Designing a minibinder against RsfS

RsfS is a ribosomal silencing factor, here from Gammaproteobacteria. The site was a face of strands and loops bordered by its C-terminal helices, approached by the third and fourth helices of a 75-residue binder.

Target sequence: MLREELKDFLADKADDMKAENIQIINVEGKSNVTDFMIVCTGTSKRHVASIAEHASEEVKKMGMDPLAMDGEEQGEWVILDMGTSMLHVMQEEQRELYQLEKLWG

Starting binder: PMEEFERIGEEILEAEENLEEKVRELVDAILASVSDEDFRERIERAGRIAVDHKRRPTAFRVAIEALLYVASQAQ

Predicted complex (target, then binder):
């Protein structure tokens, strides 16, 4: 899957799980860890974890292998690293705490 | 003092041991320059959450960068 398709796929899979406020941010030239950040919000720690788990399962079904998924136990900020894209799933409190759109936007 | 905090952040990202202790030291260094209680709470929470990501280098870098961003807003 091309990186342009991957970022949209991750956003679509977050939407499948009713993630809120989904944003795709192009971070080429701003970050050295990935090309796109997909940021979204879950309503509870379980919902946050479920969003990330679903996206991870769906990329695996497409024959891709996530580099890492981290933070799911705490359910505050879960990060799914796909290399050229990263999915960030946070609760509202963490979304407001960091304001990642301002950091990377 | 953001230059110093950013330098400490890079040292943490290069470290192989005692990552939780090193993040706490960075948080304490930042807090020494911050009196606003809202920003102090945000910095403490950001540091705790960064430790949650210490085992994954790319996630940890993002979490440290986010902590430093909150610190910069507090200056």
């Amino acid at each position: 899957m091309l990186r342009e398709e991957l970022k949209d796929f991750l956003a679509d899979k977050a939407d499948d799980m009713k993630a809120e406020n989904i944003q795709i941010i192009n971070v080429e030239g701003k970050s050295n860890v990935t090309d796109f950040m997909i940021v979204c919000t879950g309503t509870s720690k379980r919902h946050v974890a479920s969003i990330a788990e679903h996206a991870s399962e769906e990329v695996k079904k497409m024959g891709m292998d996530p580099l890492a998924m981290d933070g799911e136990e705490q359910g505050e900020w879960v990060i799914l690293d796909m290399g050229t894209s990263m999915l960030h799933v946070m609760q509202e409190e963490q979304r407001e705490l960091y304001q990642l759109e301002k950091l990377w936007g | 003092p953001m230059e110093e905090f950013e330098r400490i952040g890079e040292e943490i990202l290069e470290a192989e041991e005692n990552l939780e202790e090193k993040v706490r030291e960075l948080v304490d260094a930042i807090l020494a320059s911050v009196s606003d209680e809202d920003f102090r709470e945000r910095i403490e929470r950001a540091g705790r959450i960064a430790v949650d990501h210490k085992r994954r280098p790319t996630a940890f870098r993002v979490a440290i960068e986010a902590l430093l961003y909150v610190a910069s807003q507090a200056q």

All structures and binding outcomes here were computer predictions, not measurements. Each variant was made from, and compared with, the best design so far, called the reference.

The first variant put glutamate in place of the binder's Asp52, which lay against the target's Gln74, near the like charge of Glu76. Predicted affinity held. Glutamate kept both the packing and the likely repulsion.

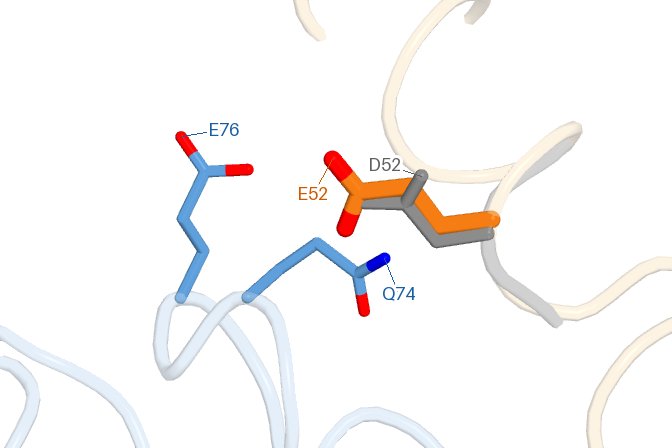
Glutamate in place of Asp52 beside Gln74 and Glu76, with the old side chain gray, the new one orange and target residues blue. Each close-up shows one of several predicted models, with close polar atoms joined by dashes; some don't hold up in repeat predictions, and the text doesn't count them.

Next came isoleucine in place of Arg42, leucine in place of Arg48 and asparagine in place of Arg56. On the target, these arginines had respectively hydrogen-bonded to the Leu97 backbone, formed a salt bridge with Glu76, and rested on Ala68 and Asp70. The modelled effect on binding was neutral. The pose shifted: Ile42 and Leu48 made little contact, while Asn56 bonded to the target's Trp77 backbone. New packing on the target's Tyr98 may have offset the losses.

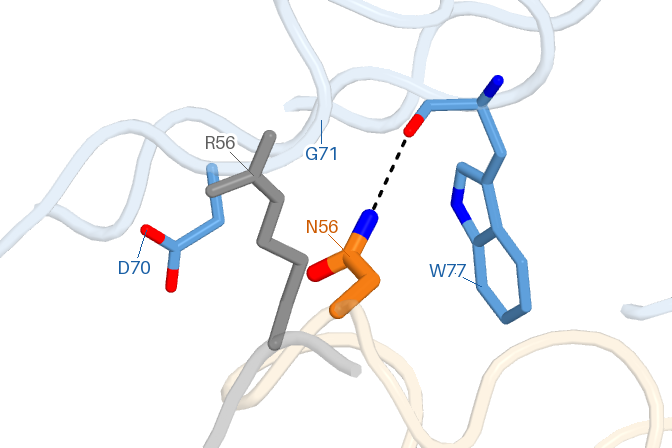
Asparagine in place of Arg56 near the target's Asp70, Gly71 and Trp77, with the old binder laid onto the new pose.

With serine in place of Asp52, the neighbor of the target's Gln74 and Glu76, the interface was expected to be neither stronger nor weaker. Serine shed the charge but also the packing, and the two changes may have cancelled.

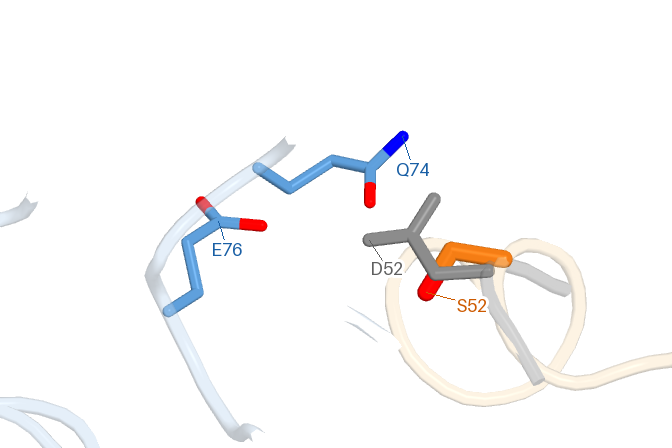
Serine in place of Asp52, with the target's Gln74 and Glu76.

For glutamine in place of the same Asp52, the computed verdict was improved binding, and this variant became the reference. Glutamine still packed on the target's Gln74 and now hydrogen-bonded to Glu76. It has about glutamate's reach, but its neutral amide can donate a hydrogen bond, probably turning a repulsion into an attraction.

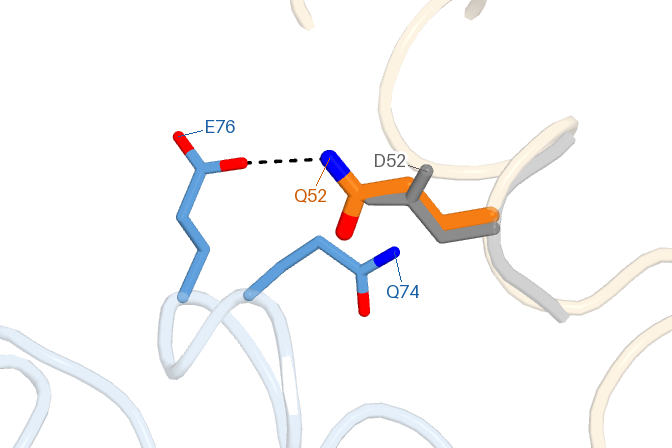
Glutamine in place of Asp52, with the target's Gln74 and Glu76.

Glutamine was then tried in place of Arg56, in the binder loop over the target's Ala68 and Asp70. Predicted affinity increased, and the substitution was kept. Glutamine touched the same residues, while the binder's Thr58 traded its hydrogen bond to the target's Asp81 for packing on Met86. These contacts did not clearly explain the gain.

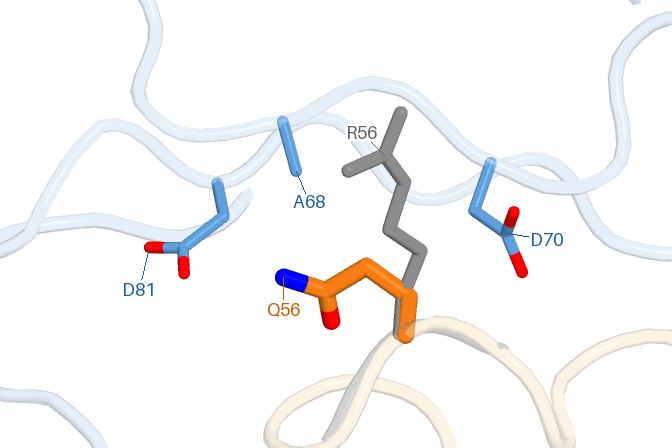
Glutamine in place of Arg56, with the target's Ala68, Asp70 and Asp81.

Another variant combined alanine in place of Gly9, arginine in place of Lys54 and arginine in place of Thr58. Only Thr58, in the fourth helix, had steadily touched the target, at Val33 and Met86. The modelled effect was favorable, and all three substitutions entered the reference. Arg58 formed a salt bridge with the target's Asp81 and hydrogen bonds to the backbone of Val33 and Gly83. That made it the likeliest contributor, although the other two, still away from the interface, could have helped the fold.

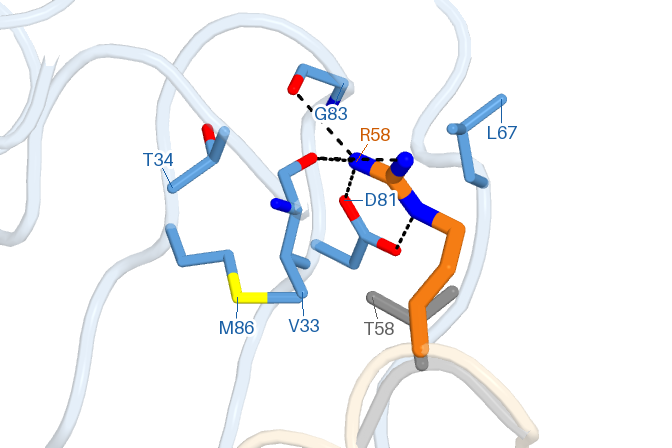
Arginine in place of Thr58 among the target's Val33, Thr34, Leu67, Asp81, Gly83 and Met86.

Arginine in place of Gln56 restored the original residue over the target's Ala68 and Asp70. The predicted interface was about as strong, and the reference kept glutamine. The position's contacts were unchanged, so glutamine's earlier advantage may have depended on the surrounding sequence.

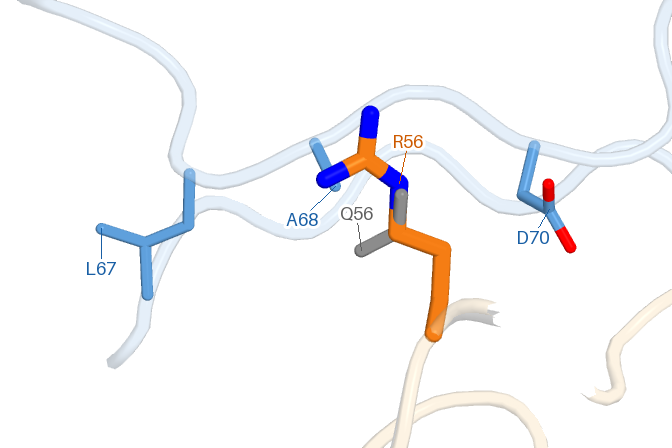
Arginine in place of Gln56, with the target's Leu67, Ala68 and Asp70.

With leucine in place of Gln56, again facing the target's Ala68 and Asp70, computed binding worsened. Leucine touched the same pair, but a purely hydrocarbon side chain was probably a poorer neighbor for a carboxylate than glutamine or arginine.

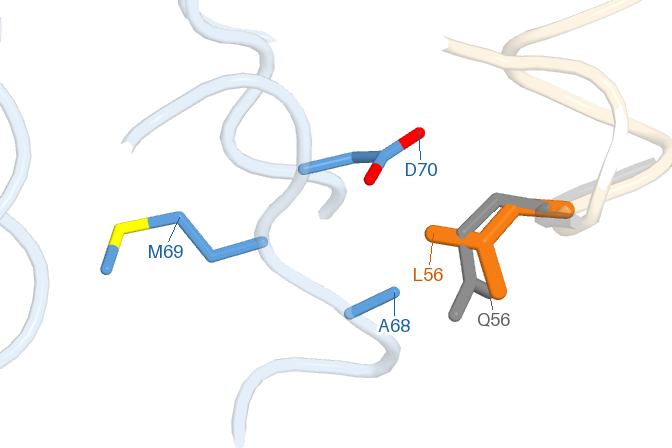
Leucine in place of Gln56, with the target's Ala68, Met69 and Asp70.

In the third helix, one variant had methionine in place of both Ala46 and Ile49, and asparagine in place of His53. Ala46 had contacted the target's Tyr98, and Ile49 its Trp77 and Gln94. His53 had packed on the target's Ile79 and hydrogen-bonded to Asp70 and the Trp77 backbone. Predicted affinity fell sharply. Both methionines found packing, but Asn53 only grazed the target, and the hydrogen bonds from binder positions 46, 52 and 53 disappeared. Those losses were a plausible cause, though no single substitution could be blamed.

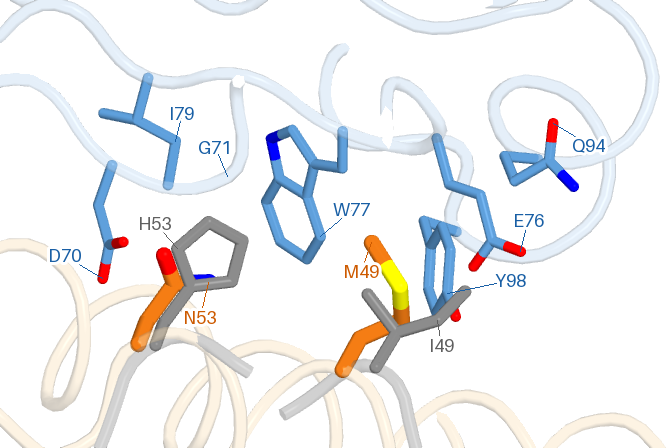
Methionine in place of Ile49 and asparagine in place of His53, near the target's Asp70, Glu76, Trp77, Ile79 and Tyr98.

Serine in place of Gln52 replaced the side chain that met the target's Gln74 and Glu76. The modelled effect was detrimental. Serine made only glancing contact and seemed too short to bond to Glu76, supporting the idea that this position needed reach as well as a donor.

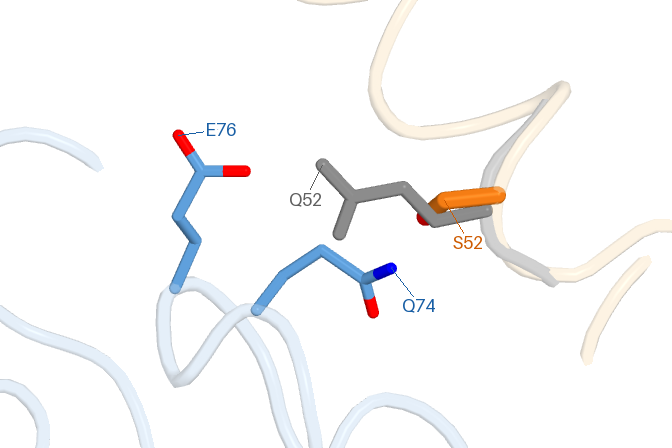
Serine in place of Gln52, with the target's Gln74 and Glu76.

Methionine in place of Arg45, tyrosine in place of His53 and phenylalanine in place of Val62 were tested together. Arg45 had formed a salt bridge with the target's Glu93, His53 had bonded to Asp70, and Val62 had sat among Val33, Trp77, Met86 and Trp104. The interface was predicted to become much weaker. The salt bridge and the Asp70 bond vanished, as did the binder's Gln52 bond to Glu76. Phe62 left the target's Trp77 and spread toward Met37 and His88. Broader packing apparently could not replace the polar pairings, but the separate effects were unresolved.

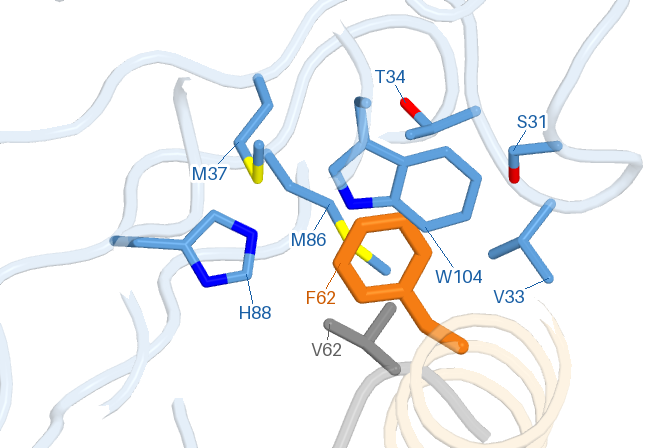
Phenylalanine in place of Val62 among the target's Ser31, Val33, Thr34, Met37, Met86, His88 and Trp104.

For lysine in place of Arg61, which leaned on the target's Val33, computed binding was steady and the reference stood. Lysine kept that contact and added a hydrogen bond to the target's Asn32, perhaps too exposed to water to matter.

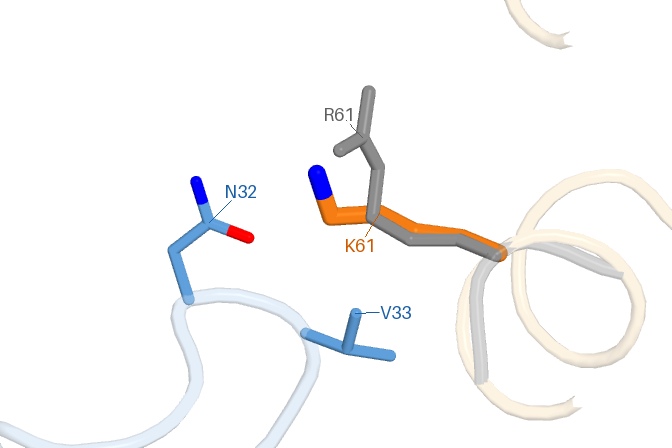
Lysine in place of Arg61, with the target's Asn32 and Val33.

Glutamate in place of Ala59 enlarged a residue resting on the target's Ile79. Predicted affinity held, and the substitution was not kept. Glutamate also packed on the target's Asp81, where extra contact may have balanced the repulsion between like charges.

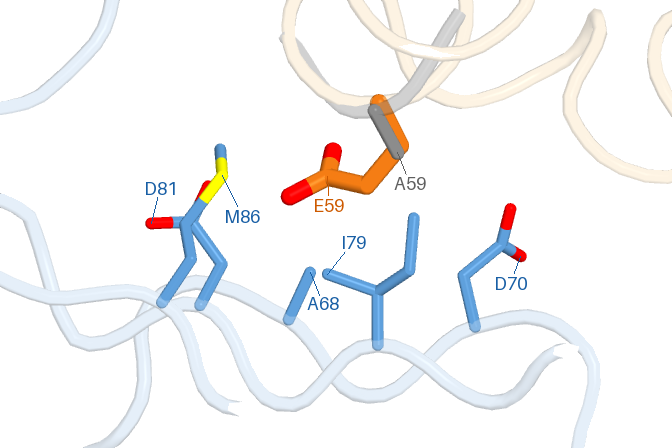
Glutamate in place of Ala59 near the target's Ala68, Asp70, Ile79, Asp81 and Met86.

Phenylalanine was put in place of Arg58, the partner of the target's Asp81 and of the Val33 and Gly83 backbone. The modelled effect was unfavorable. The ring retained only the packing on Val33, suggesting that arginine's charge and hydrogen bonds mattered more than its bulk.

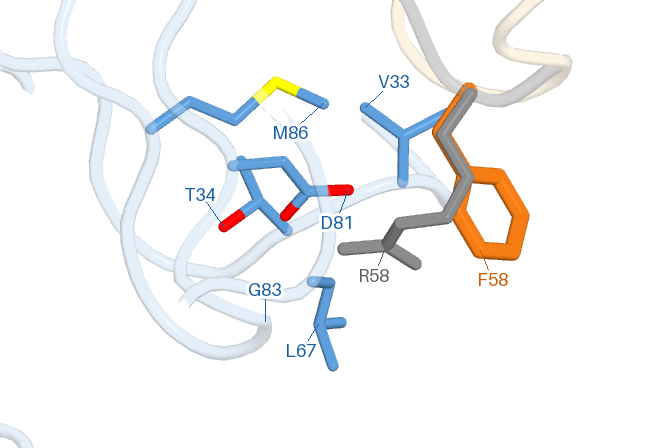
Phenylalanine in place of Arg58 among the target's Val33, Thr34, Leu67, Asp81, Gly83 and Met86.

One variant had phenylalanine in place of His53, Gln56 and Tyr69. His53 had bonded to the target's Asp70 and Trp77, Gln56 had covered Ala68 and Asp70, and Tyr69 had lain on Lys102 and Leu103. The interface was expected to be far weaker. The rings kept similar packing, but position 53 lost its hydrogen bonds, leaving the target's Asp70 against nonpolar groups. That was a likely cost, though the substitutions were not separated.

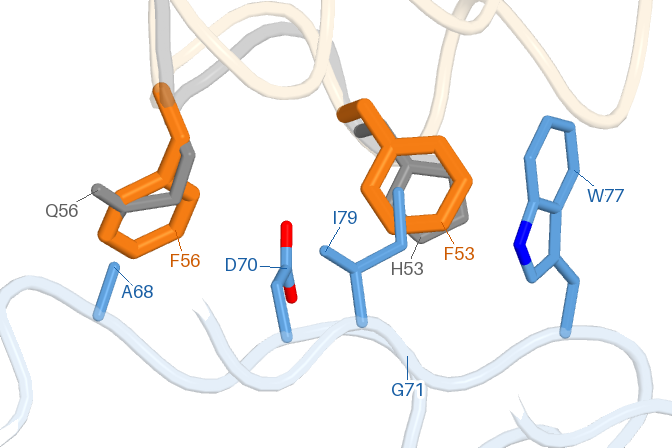
Phenylalanine in place of His53 and Gln56, near the target's Ala68, Asp70, Gly71, Trp77 and Ile79.

With glycine in place of Ala66, which touched the target's Trp77 and Tyr98, computed binding was steady and the reference stayed. Glycine made scant contact, but nearby packing rearranged, including the binder's Glu65 meeting the target's Trp104, which may have compensated.

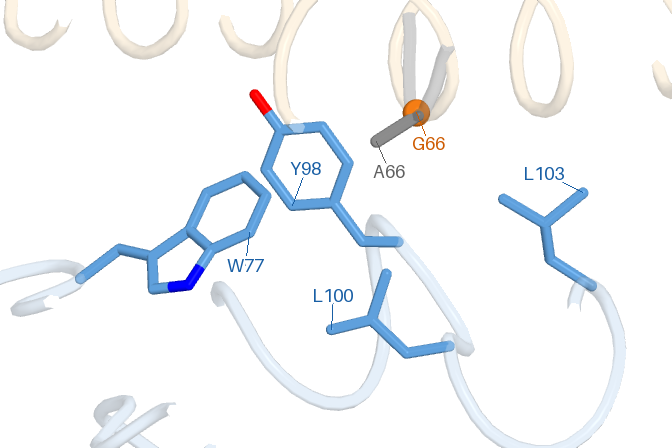
Glycine in place of Ala66, with the target's Trp77, Tyr98, Leu100 and Leu103.

The best design overall carried alanine in place of Gly9, glutamine in place of Asp52 and Arg56, and arginine in place of Lys54 and Thr58. It was predicted to bind far better than the start, with a confidently modelled interface.

Final binder: PMEEFERIAEEILEAEENLEEKVRELVDAILASVSDEDFRERIERAGRIAVQHRRQPRAFRVAIEALLYVASQAQ

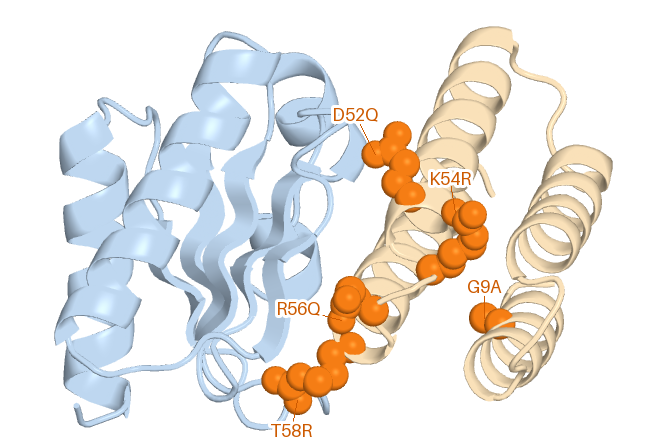
The final complex, with the target pale blue, the binder pale orange and side chains that differ from the start as orange spheres.

The predictions favored a binder that covered the target's hydrophobic patch around Trp77, Ile79, Met86 and Tyr98 and gave the surrounding acidic residues polar partners. Modest nonpolar side chains at binder positions 46, 49, 59, 62 and 66 supplied the packing, although 59 and 66 tolerated change. The clearest preferences were for glutamine at 52, reaching the target's Glu76, and arginine at 58, pairing with Asp81. Position 56 suited glutamine or arginine, and 61 either arginine or lysine. His53 and Arg45, facing the target's Asp70 and Glu93, looked worth keeping: every variant that replaced either fared far worse, though always with other substitutions present. The predictions argued against short or acidic residues at 52, and against exchanging polar partners of the target's carboxylates for hydrophobic bulk, especially at 56 and 58.